Designing a helical minibinder against a Schleiferilactobacillus prebacteriocin

The chemical problem at this site is how to cover a patch of aromatic and methionine side chains that is bordered by charged and polar ones. The target is a prebacteriocin from Schleiferilactobacillus, and a binder has to bury nonpolar surface on its helices without stranding the nearby carboxylates. All structures and binding outcomes here are computed, and none comes from an assay.

The target sequence: MNTKEKKLFQALDQAYMDPDVKKDPSLTAMIEENAEVLNASDSNDAYIHAVANLANGISQYYLTHRGVPEVLMSIYQLIKADIPEAHVDADYYRKKAEAIGLSFFPVIFH

The starting binder, 66 residues long: QEIDDEIQYIMSQIRFFFLKNNGMSAEELKKKLSDDEIIALAKKARKLLKKNPGMTVEEAAKKVLQ

In silico complex, binder last:
Amino acid sequence: MNTKEKKLFQALDQAYMDPDVKKDPSLTAMIEENAEVLNASDSNDAYIHAVANLANGISQYYLTHRGVPEVLMSIYQLIKADIPEAHVDADYYRKKAEAIGLSFFPVIFH
Amino acid sequence: QEIDDEIQYIMSQIRFFFLKNNGMSAEELKKKLSDDEIIALAKKARKLLKKNPGMTVEEAAKKVLQ
Repeated sequence: MNTKEKKLFQALDQAYMDPDVKKDPSLTAMIEENAEVLNASDSNDAYIHAVANLANGISQYYLTHRGVPEVLMSIYQLIKADIPEAHVDADYYRKKAEAIGLSFFPVIFH
Repeated sequence: QEIDDEIQYIMSQIRFFFLKNNGMSAEELKKKLSDDEIIALAKKARKLLKKNPGMTVEEAAKKVLQ
């Protein structure tokens, strides 16, 4: 009964009802998989696992499609403080490069 | 209200399970289950959880939808 897990599940439920998500099987699958991760265990590990999966999936979708439904951006904002350290730098650099207009020429910095 | 947070979570589990099993839109869901019906199901699920300490919210949501 983790409060963060409950809030995340409620946000996944809202996203699952969204028309733009519903018409995209990859987004509906992402939502379903992570809702199941949260329901499989009450542990903080389940929460962090779902956070990592969603951060990666939303970021990859954003980079591939040059955007993401607003409901998924809201999920990203909800979870961003809890994204495991290993994902933060890579995701930050991808979004930063795209924000400054390098989307046609991916920036490879490490 | 403080109890509304738990009921809202249980309602989200009920909606999610129903939508997933039936492949419908939020608009179609409202035609099948009114907000009042979902609230009633959530209250029933909360009673099941209190009687069964080992039961998860997901299990309770599935039982009330049977």

The binder's first helix makes most of the contacts. Its Y9, S12, Q13 and F16 gather around target F9, and its L19 lies against target Y16 and M17. Binder R15 and K20 form salt bridges with target D13 and E36, respectively. Each variant is built on the incumbent, the best design so far, and compared with it.

The first variant combines Y to F at position 9 with F to E at position 16, and predicted affinity falls sharply. Binder Y9 had rested on target K6 and F9, and binder F16 on target F9, Y16, E32 and A35, but the variant has no reliable pose. A carboxylate beside target E32 is a plausible liability, although the two substitutions cannot be separated here.

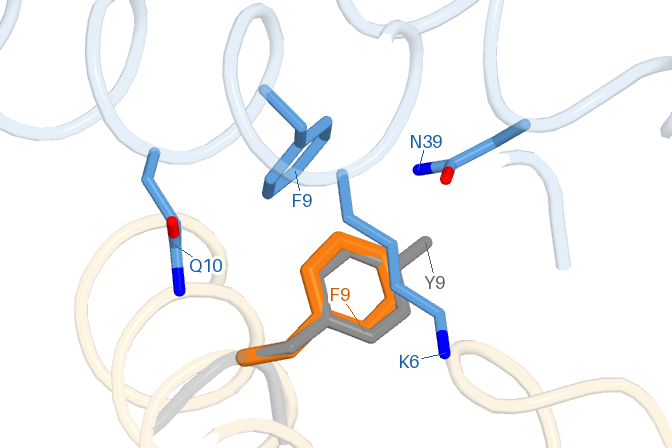
Y to F at position 9, laid onto the incumbent's pose, with the old side chain in gray, the new one in orange and target K6, F9, Q10 and N39 in blue. Dashes in these pictures mark polar contacts in a single prediction; the text goes by what most predictions agree on, which may be fewer bonds.

With F to W at position 16 alone, predicted affinity is much lower. The phenyl ring had fitted among target F9, Y16, E32 and A35, whereas the indole yields no dependable binding mode. The space probably cannot take the larger ring.

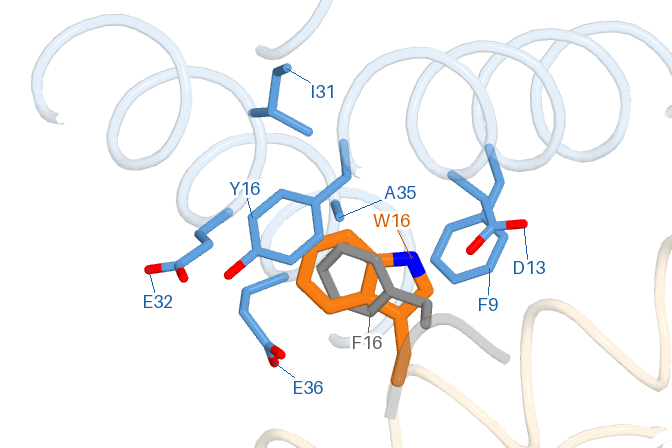
F to W at position 16, with target F9, Y16, E32 and A35.

Next comes L to M at position 19, which is computed to be favorable. Methionine touches the same target residues as leucine, Y16 and M17, so the contacts do not explain the gain. Its flexible, unbranched chain and polarizable sulfur may settle better against them. This variant becomes the incumbent.

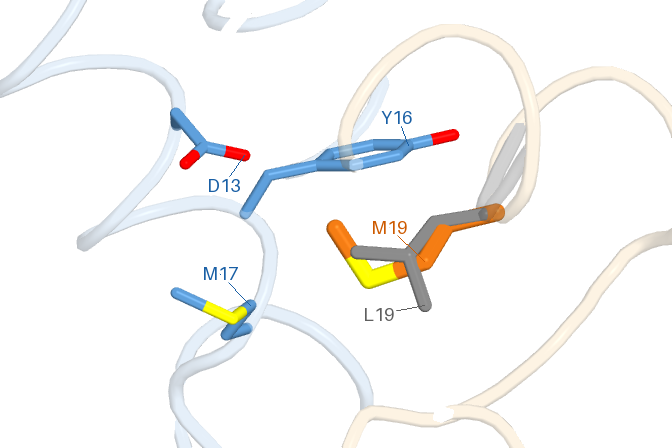
L to M at position 19, with target D13, Y16 and M17.

F to Y at position 16 is computed to be strongly unfavorable. The ring keeps target F9 and A35 but trades target Y16 and E32 for N39. Binder K20 also loses its packing on target Y16 and E32, and binder M24 its backbone hydrogen bond to target K22, while binder A26 picks up target Y16. Accommodating the hydroxyl seems to shift the ring and disturb the surrounding interface.

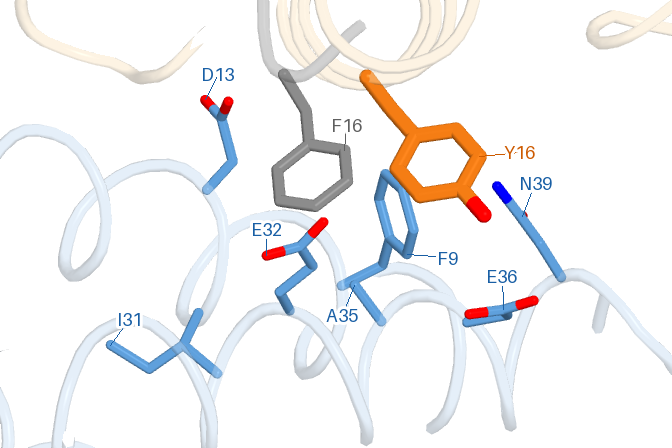
F to Y at position 16, with target F9, E32, A35 and N39.

Pairing Q to H at position 8 with Q to I at position 13 makes predicted affinity fall a long way, and the binder cannot be placed with confidence. Binder Q8 had only grazed target Q10, whereas Q13 lay on target F9 and hydrogen-bonded to target N39. Isoleucine cannot make that bond, which makes it the likelier culprit, though neither substitution is tested alone.

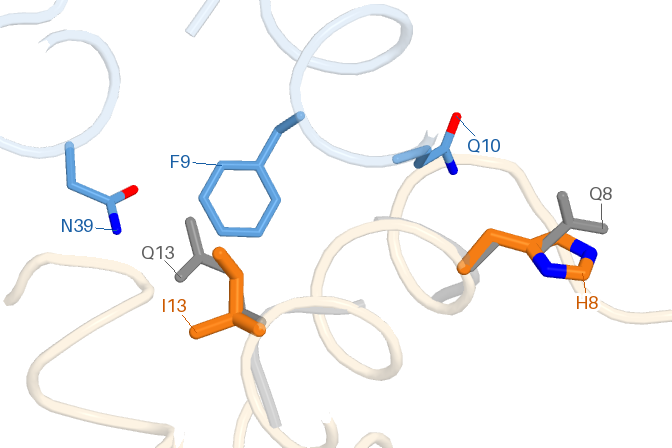
Q to I at position 13 and Q to H at position 8, laid onto the incumbent's pose, with target F9, Q10 and N39.

For Y to F at position 9 by itself, predicted affinity is lower. In the incumbent, the tyrosine packs against target M1, K6 and F9. Phenylalanine keeps all of these and adds target Q10, so the contacts offer no clear reason for the decline.

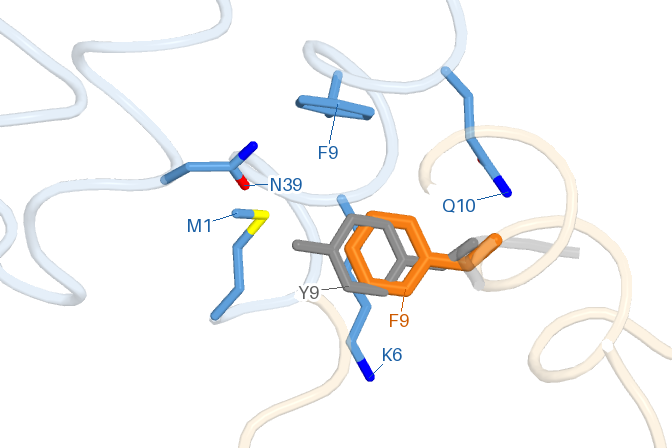
Y to F at position 9, with target M1, K6, F9 and Q10.

Y to M at position 9 is computed to be highly unfavorable. With the ring gone from target M1, K6 and F9, no trustworthy pose remains. Nonpolar character alone is apparently not enough, and a flat, rigid face may be needed.

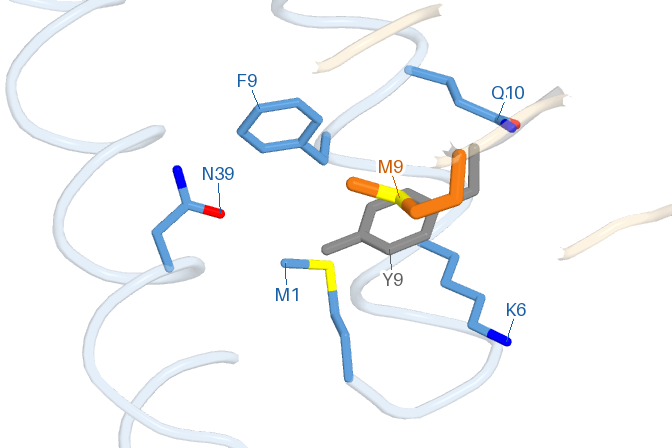
Y to M at position 9, with target M1, K6 and F9.

After Y to E at position 9, predicted affinity falls steeply. Glutamate could in principle pair with target K6, but the model finds no convincing complex. As with methionine, the loss of aromatic packing is a reasonable explanation.

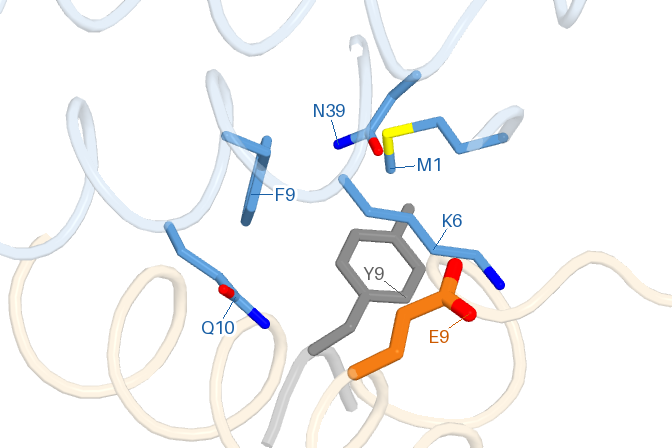
Y to E at position 9, with target M1, K6 and F9.

K to N at position 20 leaves predicted affinity far lower and the pose undefined. The lysine does double duty, laying its methylenes on target Y16 and E32 while its amine pairs with target E36. Short, neutral asparagine can presumably replace neither role.

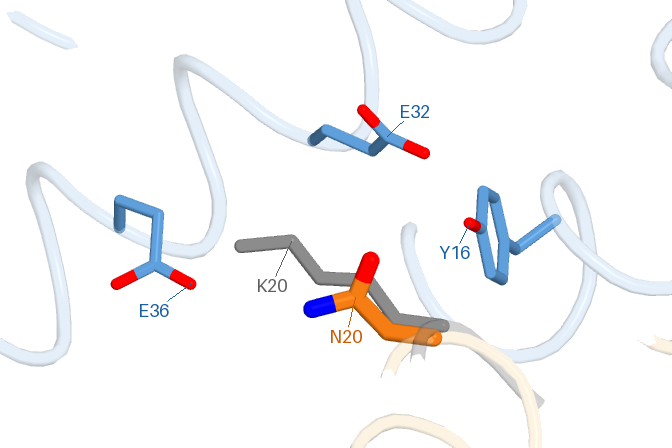
K to N at position 20, laid onto the incumbent's pose, with target Y16, E32 and E36.

Another variant joins Q to L at position 8 with K to F at position 20, and is computed to be very unfavorable. No reliable pose emerges. Phenylalanine could offer nonpolar surface to target Y16, but has no charge for target E36. That fits the asparagine result, though replacing the peripheral binder Q8 may also contribute.

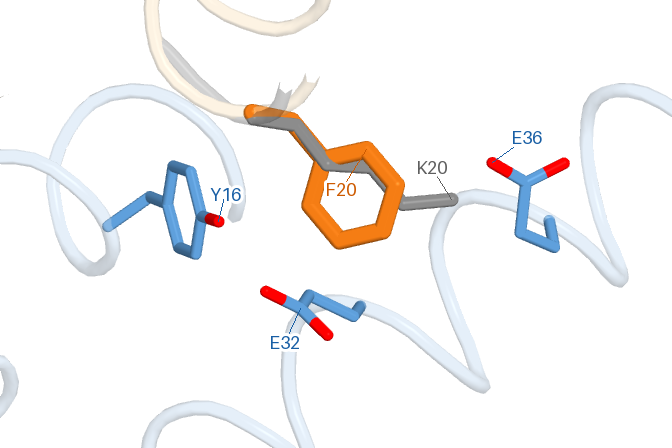
K to F at position 20, laid onto the incumbent's pose, with target Y16, E32 and E36.

When the substitution is F to N at position 16, predicted affinity falls heavily. The model no longer settles on a binding mode, probably because a small polar amide cannot fill the space between target F9, Y16, E32 and A35.

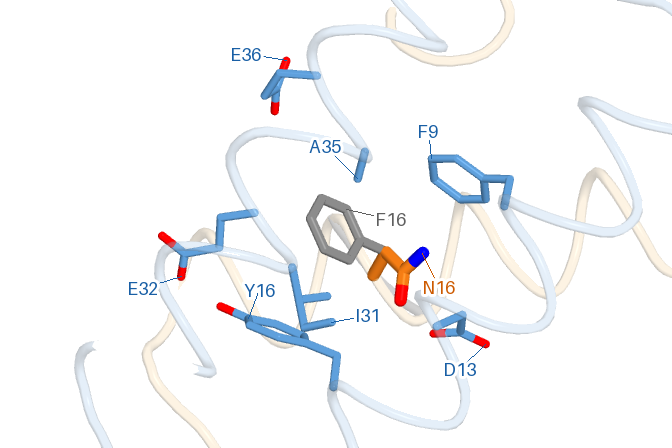
F to N at position 16, laid onto the incumbent's pose, with target F9, Y16, E32 and A35.

M to W at position 19 gives a much lower predicted affinity. Methionine had nestled against target Y16 and M17, while tryptophan leaves the binder's placement uncertain. Since leucine also fits here, the indole's bulk and rigidity are the likely trouble.

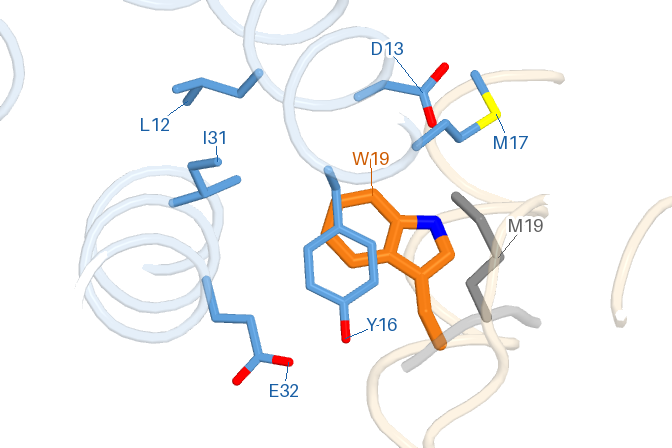
M to W at position 19, with target D13, Y16 and M17.

With M to L at position 24, predicted affinity rises. This loop residue hydrogen-bonds to target K22 through the backbone both before and after, so no new contact accounts for the gain. Leucine may act indirectly, perhaps by steadying the loop. It joins M19 in the new incumbent.

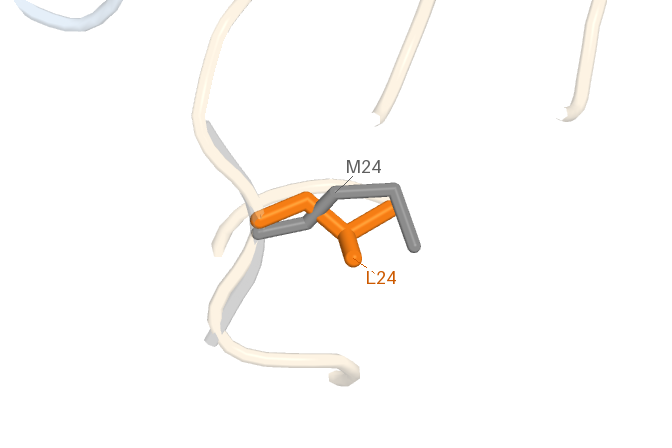
M to L at position 24, with no target residue near enough to be drawn.

On this background, F to Y at position 16 makes predicted affinity fall sharply. The ring again leaves target Y16 and E32 for N39, binder K20 loses the same packing, and binder L24 lets go of target K22. Binder D5 gains a backbone hydrogen bond to target Q10 and binder A26 reaches target Y16, but these evidently do not compensate.

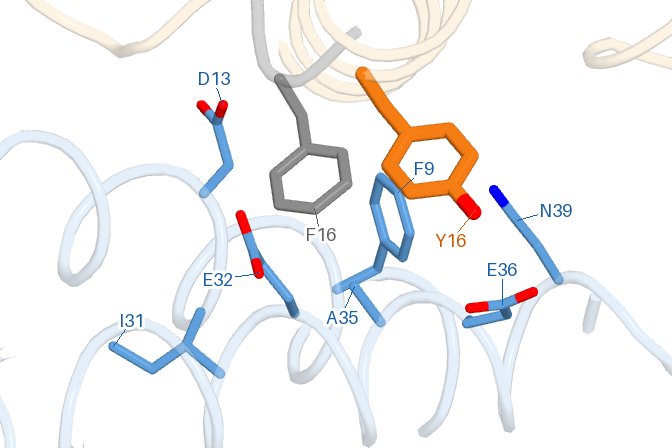
F to Y at position 16 in the L24 background, with target F9, E32, A35 and N39.

Y to F at position 9 together with V to A at position 57 gives a higher predicted affinity. The binder's new phenylalanine adds target Q10 to M1, K6 and F9, as it did before, while position 57, in the fourth helix, has no persistent target contact with either side chain. Phenylalanine alone was unfavorable in an earlier background, so the gain could reflect A57, the presence of L24 or the combination. Both substitutions are carried forward.

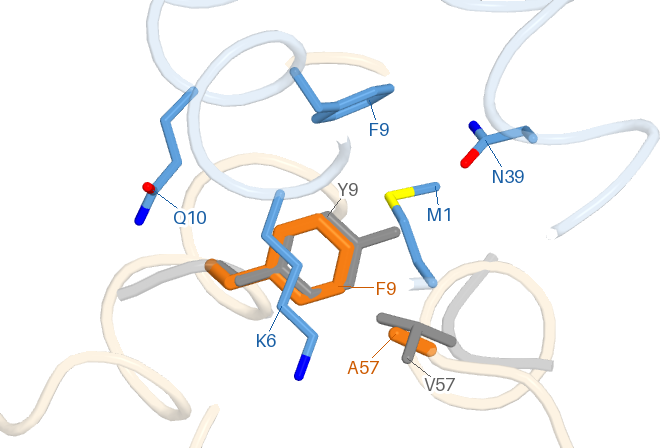
Y to F at position 9 and V to A at position 57, with target M1, K6, F9 and Q10.

Applied to this incumbent, F to Y at position 16 is computed to be unfavorable, though less severely than before. The ring makes the same shift toward target N39. Binder K20 loses its packing on target Y16 and E32, and binder R15 its packing on target D13, with only a contact between binder A26 and target K22 in return. The hydroxyl appears hard to accommodate in every background tried.

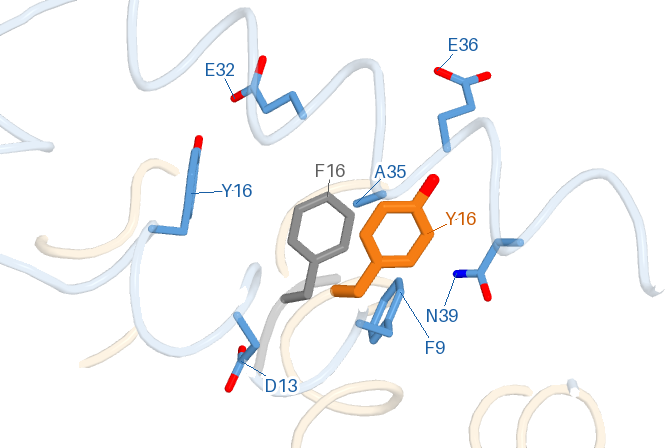
F to Y at position 16 in the F9 and A57 background, with target F9, Y16, E32, A35 and N39.

The best design overall therefore carries F9, M19, L24 and A57. Its predicted affinity is much higher than that of the starting binder, and its interface is modelled with confidence.

The final sequence: QEIDDEIQFIMSQIRFFFMKNNGLSAEELKKKLSDDEIIALAKKARKLLKKNPGMTAEEAAKKVLQ

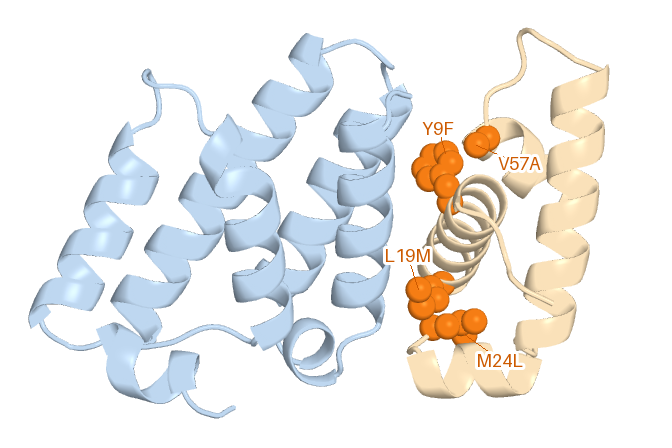
The whole final complex, with the target in pale blue, the binder in pale orange and the side chains that differ from the start as orange spheres.

Against this target, the predictions favor a helix that presents phenylalanine at binder position 16, between target F9 and Y16, with no added hydroxyl, extra bulk or polar replacement. Binder position 9 needs an aromatic ring rather than methionine or glutamate, and whether phenylalanine or tyrosine does better depends on context. Position 19 suits a flexible, medium-sized nonpolar side chain against target Y16 and M17, with methionine preferred to leucine and tryptophan to be avoided. Position 20 favors lysine, whose length and charge reach target E36.

The best model also retains binder Q13 at target N39, R15 at target D13 and S12 against target F9, Q10 and D13, although none of these is varied alone. Beyond the main helix, the predictions favor leucine at binder position 24 and allow alanine at 57. Overall, they reward modest changes around a preserved aromatic center and disfavor losing its rings or the lysine beside them.